# Tuning a nanobody against a CdiI immunity protein

The target is a CdiI immunity protein domain-containing protein from Cytophagia.

Target sequence: MNNSFDNLRVVFNIFSEEYDLTLDQNLGSLELSIKEGYIDELQLKKEIKQALEDPEFQWLDFAIENRLIVYNKANYNNESIKQYFLSLICEFLKVD

Starting nanobody, numbered sequentially along the chain: QVQLVESGGGLVQAGGSLRLSCTASGYISIILKMAWYRQAPGKERELVAAISISGSTNYADSVKGRFTISRDNTKNTVSLQMDSLKPEDTAVYYCNAIELDLDTIDPLDFWGQGTQVTVSS

Computed backbone of the complex, before any changes:
């Protein structure tokens, strides 16, 4: 069973609230991470697809574990984290 | 394929209000963002307001405080409440949606046909 989500973990950490960075700065770090090979973009898309298709994927636990959410954890649930991540997809996946 | 249908345009006097609505139909997976753009004659199409799946909104400076975008994710409907309308708001208003293709994890861009809004002085 390969459920490591290594690339998605890096993406969640890049957008961590604890860095207090702008969206543009986080997008720049992501773009650089892909360019430098720290993120495999094709595998990232497979991981995103797998997470979205799994009704049991624990979005909140995953976000806490990978430090996307550090403060006010009680304000979030699986659905709110999933929707937040989906809103980020528009920003980092290019629309042709 | 997603199809977008706008409604609610028309003629209104300055200071009046209109509510635009847009519904996505067809085979729909996940709509990441919905937006309203407008285009006046001789001008480029410009963003008016956008709302993401998480509810985050973005407005053009020229409409802040006058226009309100809202979204019903269960009906795949976006609305634009336009208050305190001015003649410079006269334009064709276009609904836009960005869908996530779940097979490829690529965003797909869709546009409506547009609805005319005319604000008379």
């Amino acid at each position: 069973m390969n459920n490591s989500f290594d690339n998605l973990r890096v993406v969640f950490n890049i957008f961590s609230e604890e860095y207090d960075l702008t969206l543009d700065q986080n997008l720049g770090s992501l773009e650089l991470s892909i360019k430098e090979g720290y993120i495999d973009e094709l595998q990232l898309k497979k991981e995103i697809k797998q997470a979205l298709e799994d009704p049991e994927f624990q979005w909140l636990d995953f976000a806490i574990e990978n430090r996307l959410i550090v403060y006010n954890k009680a304000n979030y649930n699986n659905e709110s984290i999933k929707q937040y991540f989906l809103s980020l997809i528009c920003e980092f996946l290019k629309v042709d | 394929q997603v199809q977008l249908v706008e409604s609610g345009g028309g003629l209104v006097q300055a200071g009046g209000s209109l509510r635009l609505s847009c519904t996505a139909s067809g085979y729909i997976s996940i709509i990441l963002k919905m937006a309203w753009y407008r285009q006046a004659p001789g001008k480029e199409r410009e963003l008016v307001a956008a709302i993401s799946i998480s509810g985050s909104t973005n407005y053009a400076d020229s409409v802040k405080g006058r226009f309100t975008i809202s979204r019903d994710n269960t009906k795949n409907t976006v609305s634009l409440q336009m208050d305190s309308l001015k003649p410079e708001d006269t334009a064709v208003y276009y609904c836009n949606a960005i869908e996530l293709d779940l097979d490829t994890i690529d965003p797909l861009d869709f546009w409506g046909q547009g609805t005319q809004v005319t604000v008379s002085s």

All structures and binding effects described here were computed, and none were measured.

## 1. S52N + L100Y + I105L

In the starting nanobody, our first baseline, Ser52 in CDR2 grazed the target's Ser87. In CDR3, Leu100 packed against target Ile89, and Ile105 against Lys45, Ile48 and Lys49.

With these substitutions, the binder was expected to bind far less tightly. No reliable pose emerged, so the cause could not be traced.

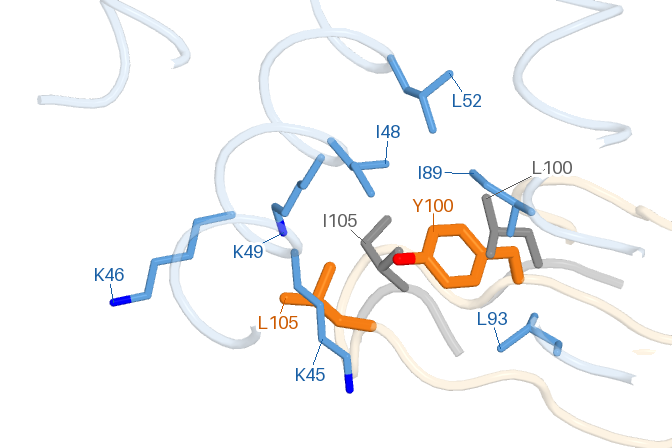
I105L and L100Y near target Lys45, Ile48, Lys49 and Ile89, with old side chains gray, new ones orange and target residues blue. Dashes in these pictures mark polar contacts in a single prediction; the text counts only contacts that most of the models share.

## 2. I98V + I105L + D106E

In CDR3, Ile98 touched target Cys90 and Val95, Ile105 lay against Lys45, Ile48 and Lys49, and Asp106 formed a salt bridge with Lys45.

Predicted binding was diminished by this trio. Val98 lost Cys90, Leu105 lost Lys49, and Glu106 only brushed Lys45. Even conservative substitutions can loosen a fit, as these apparently did.

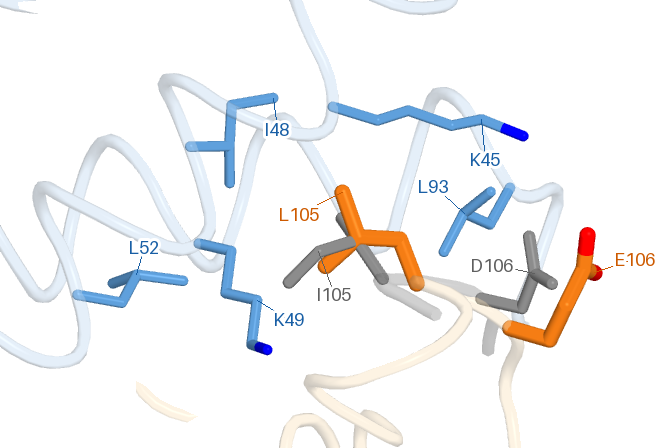
I105L and D106E beside target Lys45, Ile48 and Lys49.

## 3. S54D + I98V + D106E

This mutant again changed Ile98 and Asp106, partners of target Cys90, Val95 and Lys45, along with CDR2's Ser54, which rested on Gln83.

Relative to the baseline, it was predicted to bind better, and it became the new baseline. Asp54 packed against Gln83, Tyr84 and Ser87 and hydrogen-bonded to Ser87. Glu106 kept the salt bridge, while Val98 held only Val95. The added polar contact may explain the gain, though S54D was not tested alone.

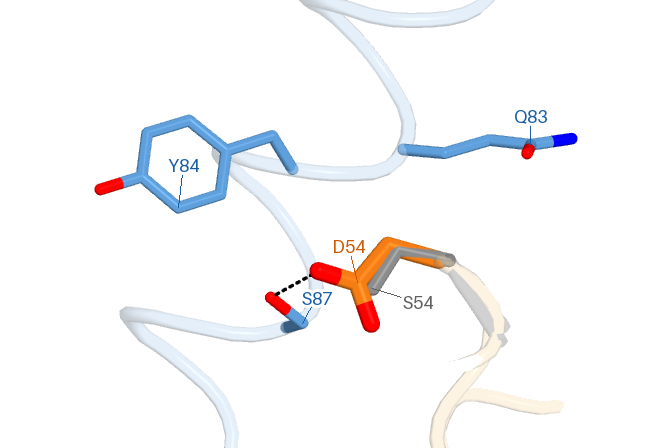
S54D beside target Gln83, Tyr84 and Ser87.

## 4. L32Y + I105V + D109N

CDR1's Leu32 packed against target Leu86 and Cys90. In CDR3, Ile105 lay on Lys45, Ile48 and Lys49, and Asp109 skimmed Val95.

Introduced into the baseline, the substitutions produced a large predicted loss in binding. Tyr32 traded Leu86 for Leu93, the shorter Val105 lost Lys49, and Asn109 had no steady partner. The binder's Ile53 also left Leu86 and Ser87, suggesting poorer seating on that helix.

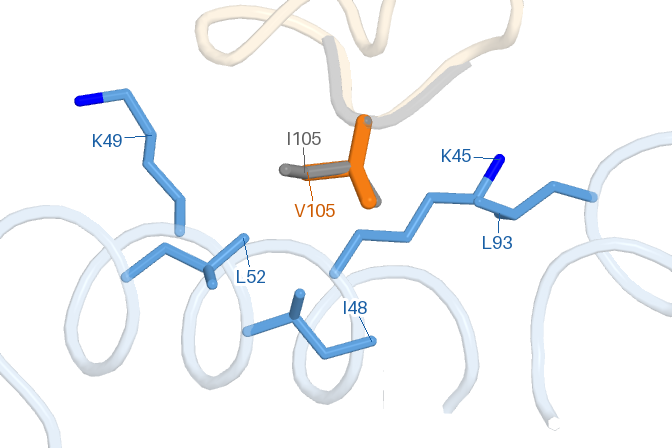
I105V beside target Lys45, Ile48 and Lys49.

## 5. D54W

The binder's Asp54 sat against target Gln83, Tyr84 and Ser87, with a hydrogen bond to Ser87.

The binder bearing D54W was predicted to stick far worse than the baseline. Tryptophan covered the same residues and reached Ser80, but the hydrogen bond disappeared, as did a salt bridge from the binder's Lys33 to target Glu91. Extra surface apparently could not replace those polar interactions.

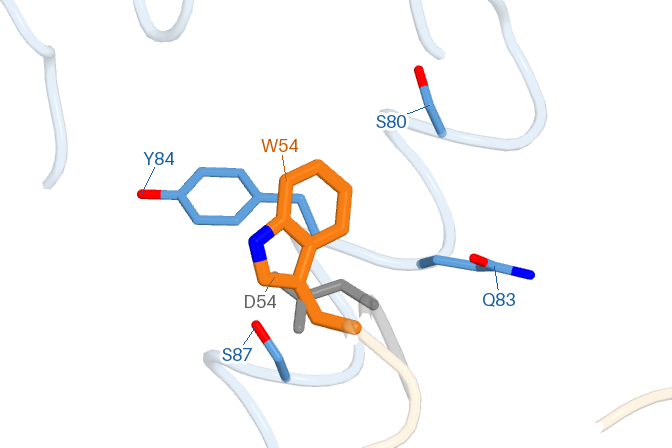
D54W beside target Ser80, Gln83, Tyr84 and Ser87.

## 6. D54A + L100F + L102F

Asp54 hydrogen-bonded to target Ser87. In CDR3, Leu100 now lightly touched Leu52, Leu86 and Leu93, and Leu102 made a backbone hydrogen bond to Lys49.

With this combination, much weaker binding was expected, and no dependable pose was found. Alanine cannot make a side-chain hydrogen bond, but either bulky phenylalanine could also have been responsible.

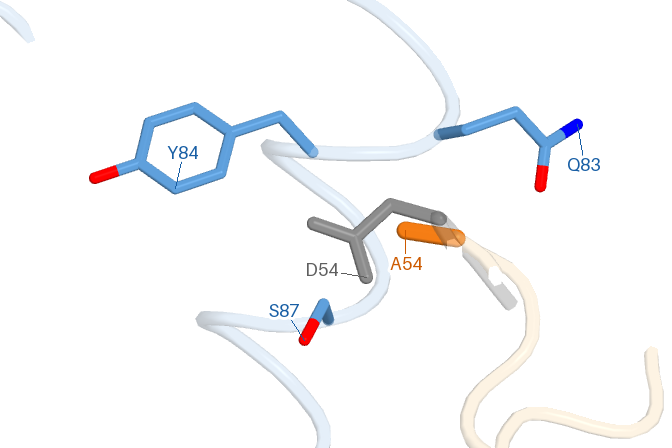
D54A beside target Gln83, Tyr84 and Ser87.

## 7. L100N + L102Y + P107R

Within CDR3, Leu100 grazed the target's leucines, Leu102 held Lys49 through a backbone hydrogen bond, and Pro107 rested on Leu93 and Val95.

Modelled binding was sharply diminished, and the placement was uncertain. Putting polar or charged groups near a greasy surface may have been costly.

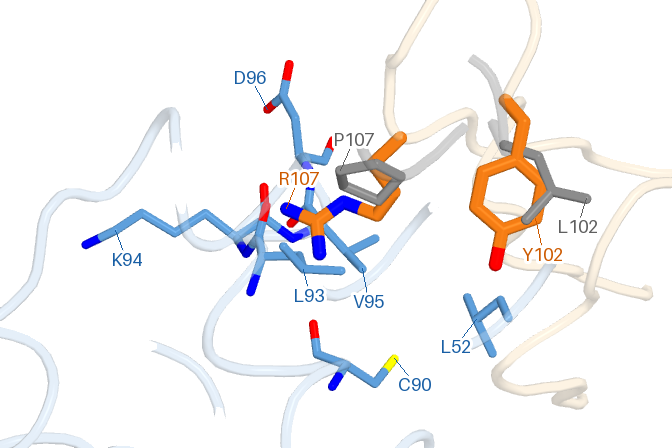
L102Y and P107R, laid onto the baseline pose, near target Leu52, Leu93 and Val95.

## 8. L32W + L102E + P107F

Leu32 touched target Leu86 and Cys90, Leu102 hydrogen-bonded to Lys49, and Pro107 lay against Leu93 and Val95.

Relative to the baseline, this mutant was predicted to bind far worse. Trp32 hydrogen-bonded to Gln83, and Phe107 made backbone hydrogen bonds with Leu93 and Val95, but Glu102 hardly reached Lys49. The pose shifted and the binder's Lys33 lost Cys90 and Glu91, so the large rings may have made their contacts by displacing the nanobody.

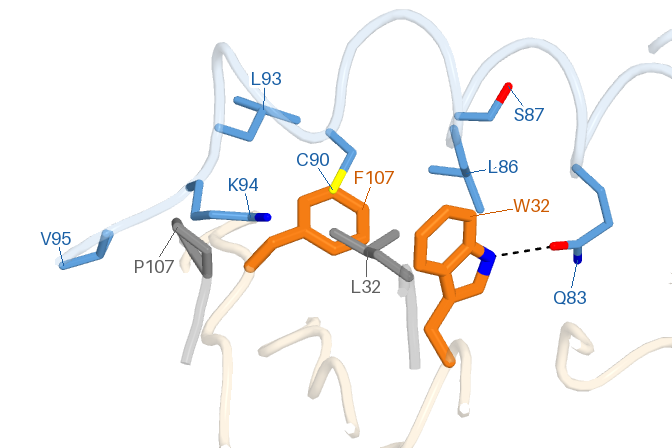
P107F and L32W near target Gln83, Leu86, Cys90, Leu93 and Val95.

## 9. L32K

Here only the binder's Leu32 changed, at its contact with target Leu86 and Cys90.

Introduced into the baseline, L32K produced a steep loss in computed binding and left no trustworthy pose. A charge on this nonpolar patch would likely give up water without finding a partner.

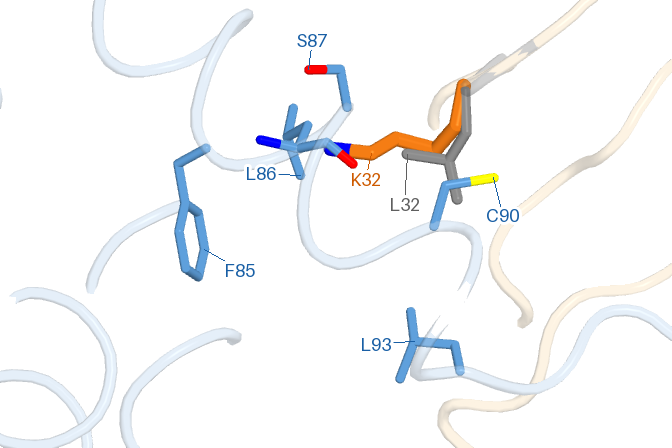
L32K, laid onto the baseline pose, near target Leu86 and Cys90.

## 10. L32M

The same leucine, packed against target Leu86 and Cys90, became methionine.

The binder bearing L32M was predicted to stick better, and it took over as the baseline. Met32 kept both partners. Elsewhere, Asp54 added a backbone hydrogen bond to target Ser87, Val98 reached Cys90 and Ile105 reached Leu93, although Ile53 lost Ser87. A flexible hydrophobic side chain may have let the loops settle more closely.

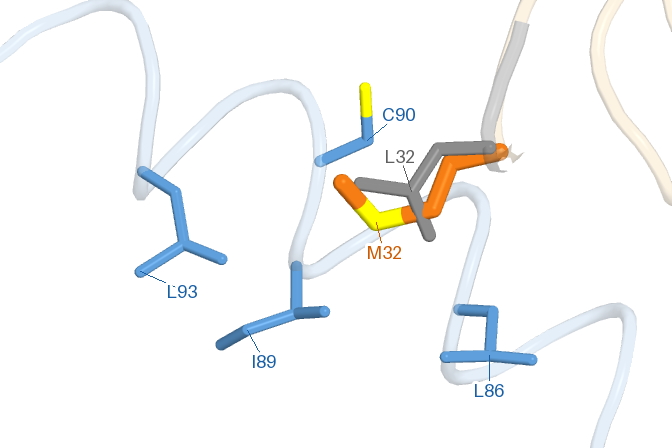
L32M beside target Leu86 and Cys90.

## 11. K33R + I105P + P107I

CDR1's Lys33 packed on target Cys90 and paired with Glu91. Ile105 touched Lys45, Ile48, Lys49 and Leu93, and Pro107 touched Leu93 and Lys94.

With these substitutions, the binder was expected to bind much less tightly, and its position could not be established. Moving a proline may have reshaped CDR3, though the three effects could not be separated.

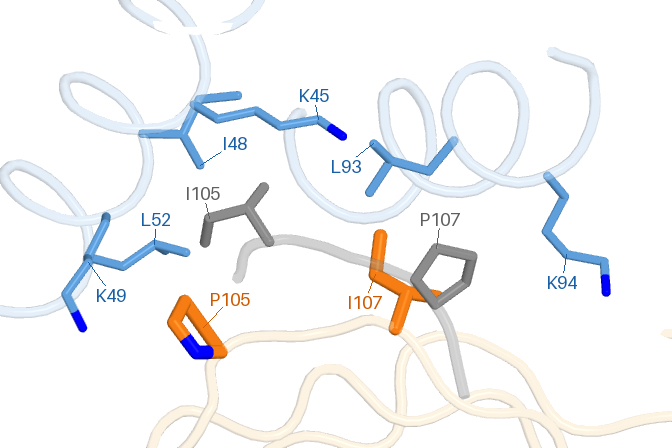
I105P and P107I, laid onto the baseline pose, near target Lys45, Ile48, Leu93 and Lys94.

## 12. I30V + D54S + I105L

CDR1's Ile30 packed on target Leu86, Asp54 hydrogen-bonded to Ser87, and Ile105 spanned Lys45, Ile48, Lys49 and Leu93.

Predicted binding was greatly diminished. Val30 kept Leu86, but Ser54 merely brushed Ser87, and Leu105 lost Lys49 and Leu93. The salt bridge from Lys33 to target Glu91 also vanished. The modelled grip seemed to weaken in all three loops.

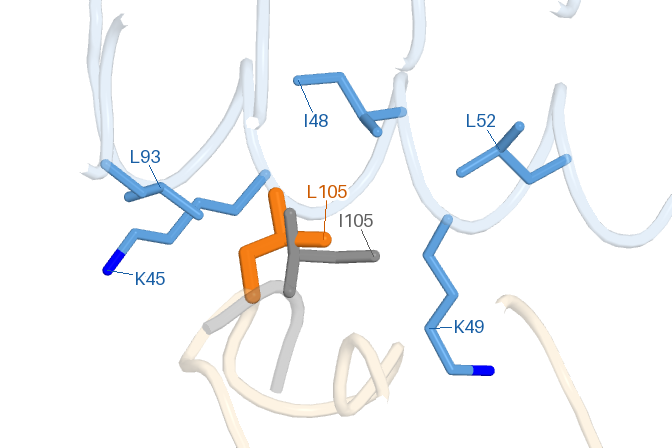
I105L beside target Lys45, Ile48, Lys49 and Leu93.

## 13. L100T

The binder's Leu100 made only glancing contact with target Leu52, Leu86 and Leu93.

Relative to the baseline, L100T was expected to bind far worse, with no convincing pose. Such light contacts hardly explain so large an effect. Leucine's particular shape may support the loop or shield the hydrophobic patch.

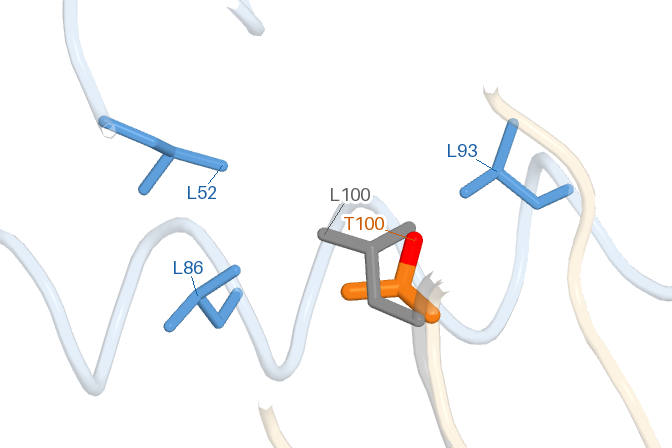
L100T, laid onto the baseline pose, near target Leu52, Leu86 and Leu93.

## 14. D54T + L100A + P107R

Asp54 hydrogen-bonded to target Ser87, Leu100 skimmed the three leucines, and Pro107 packed on Leu93 and Lys94.

Introduced together, the substitutions produced a large predicted loss and no reliable pose. Positions 54 and 100 had each proved sensitive alone, so Arg107 could not be singled out.

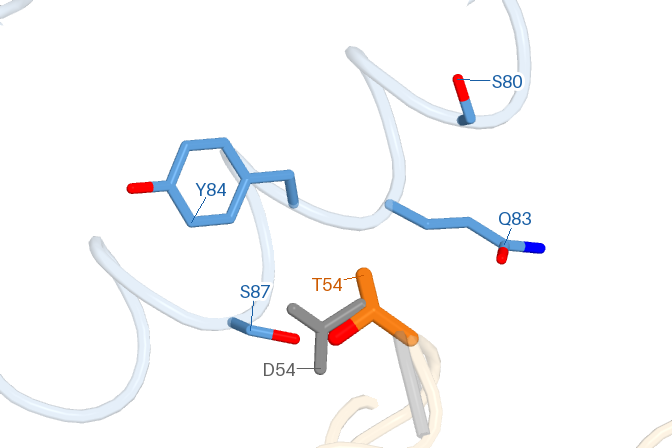
D54T beside target Ser80, Gln83, Tyr84 and Ser87.

## 15. N58D

Asn58, in the binder's CDR2, had no steady contact with the target.

The binder bearing N58D was predicted to stick about as well as the baseline, which stayed unchanged. Asp58 found no partner either, which probably explains why the added charge mattered so little.

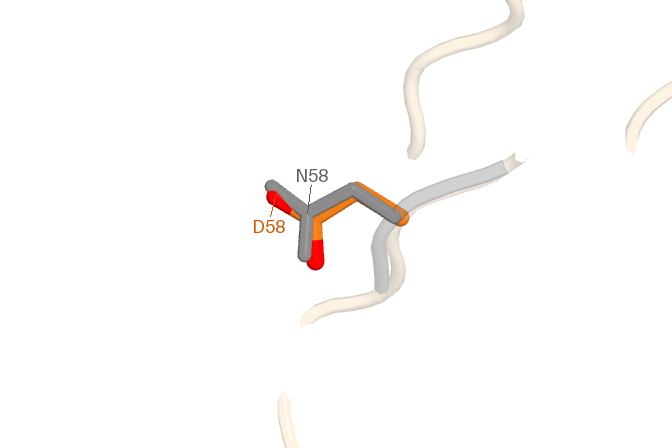
N58D, with no target residue close enough to be drawn.

## 16. M32L + N58D + P107A

Met32 packed on target Leu86 and Cys90, Asn58 had no steady partner, and Pro107 rested on Leu93 and Lys94.

With these substitutions, the binder was expected to bind more tightly, and it became the baseline. Leu32 kept the same partners and Asp58 still had none. Ala107 retained proline's packing and added backbone hydrogen bonds with Leu93 and Val95, while Glu106 exchanged its Lys45 salt bridge for packing on Val95.

Unlike proline, alanine has a backbone NH to donate. That makes P107A a plausible source of the gain, although it was never isolated.

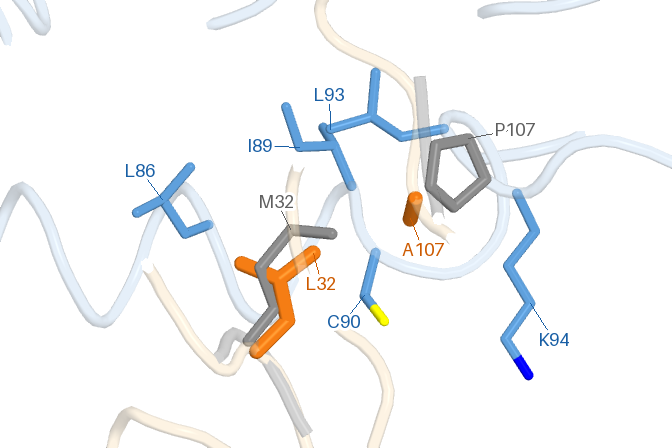
P107A and M32L near target Leu86, Cys90, Leu93 and Lys94.

## 17. L32S

The binder's restored Leu32 lay against target Leu86 and Cys90.

Computed binding was diminished by L32S, and the baseline was kept. Ser32 reached only Cys90, and the neighboring Lys33 lost its packing on that cysteine. Serine was probably too small and polar to cover the patch.

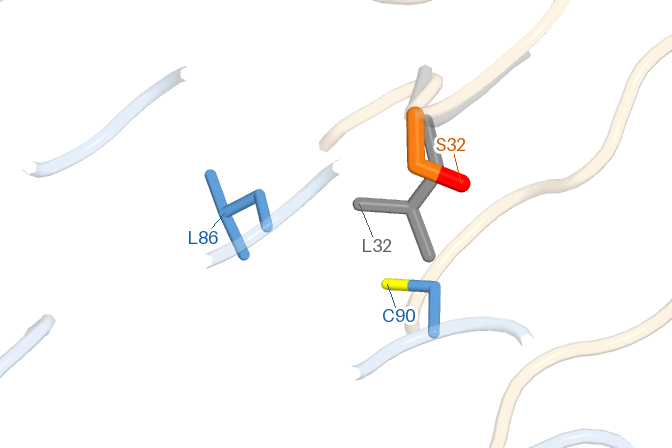
L32S beside target Leu86 and Cys90.

## 18. L32F + I53S + I105L

Leu32 touched target Leu86 and Cys90, CDR2's Ile53 packed on Gln83, Leu86 and Ser87, and Ile105 spanned Lys45, Ile48, Lys49 and Leu93.

Relative to the baseline, this mutant was predicted to bind far worse, and no credible pose emerged. Crowding at 32, lost hydrophobic bulk at 53 or altered branching at 105 could each have contributed.

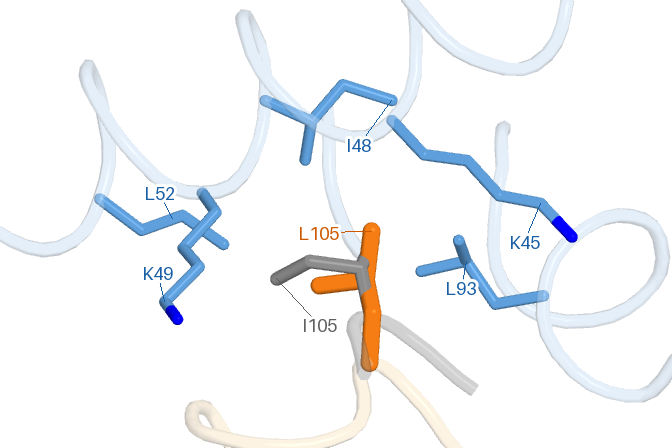
I105L beside target Lys45, Ile48, Lys49 and Leu93.

## The resulting design

Mutant 16 was the best overall, carrying S54D + N58D + I98V + D106E + P107A. It was predicted to bind far better than the starting nanobody, with a confidently modelled interface.

Final sequence: QVQLVESGGGLVQAGGSLRLSCTASGYISIILKMAWYRQAPGKERELVAAISIDGSTDYADSVKGRFTISRDNTKNTVSLQMDSLKPEDTAVYYCNAVELDLDTIEALDFWGQGTQVTVSS

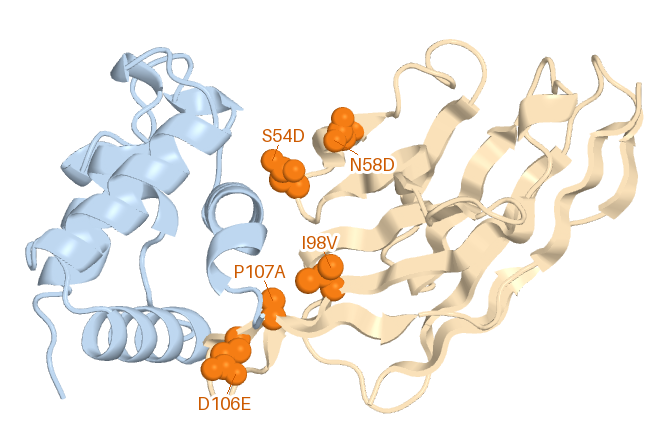
The final complex, with the target pale blue, the binder pale orange and side chains that differ from the start as orange spheres.

## What this target wants

The predictions favor a medium-sized hydrophobic side chain, leucine or methionine, at binder position 32, covering target Leu86 and Cys90. Beside it, Lys33 paired with target Glu91. In CDR2, they favor keeping Ile53 against the same helix and placing aspartate at 54 to hydrogen-bond with Ser87.

In CDR3, they favor keeping Leu100, despite its light contacts, and Ile105, which packed on target Lys45, Ile48, Lys49 and Leu93. Alanine at 107 allowed backbone pairing with Leu93 and Val95. Leu102 hydrogen-bonded to target Lys49, while Asp103 and Asp109 formed salt bridges with Lys49 and Lys94, so acidic side chains appear to suit those lysines.

The predictions argue against lysine or serine at 32, tryptophan at 54 and threonine at 100, each of which lost on its own. Aromatic rings at 32, bulky residues at 107 and every replacement of Ile105 also fared poorly, though only in combinations. Overall, they favor modest side chains that preserve the fit and its polar bonds over large ones that simply touch more of the target.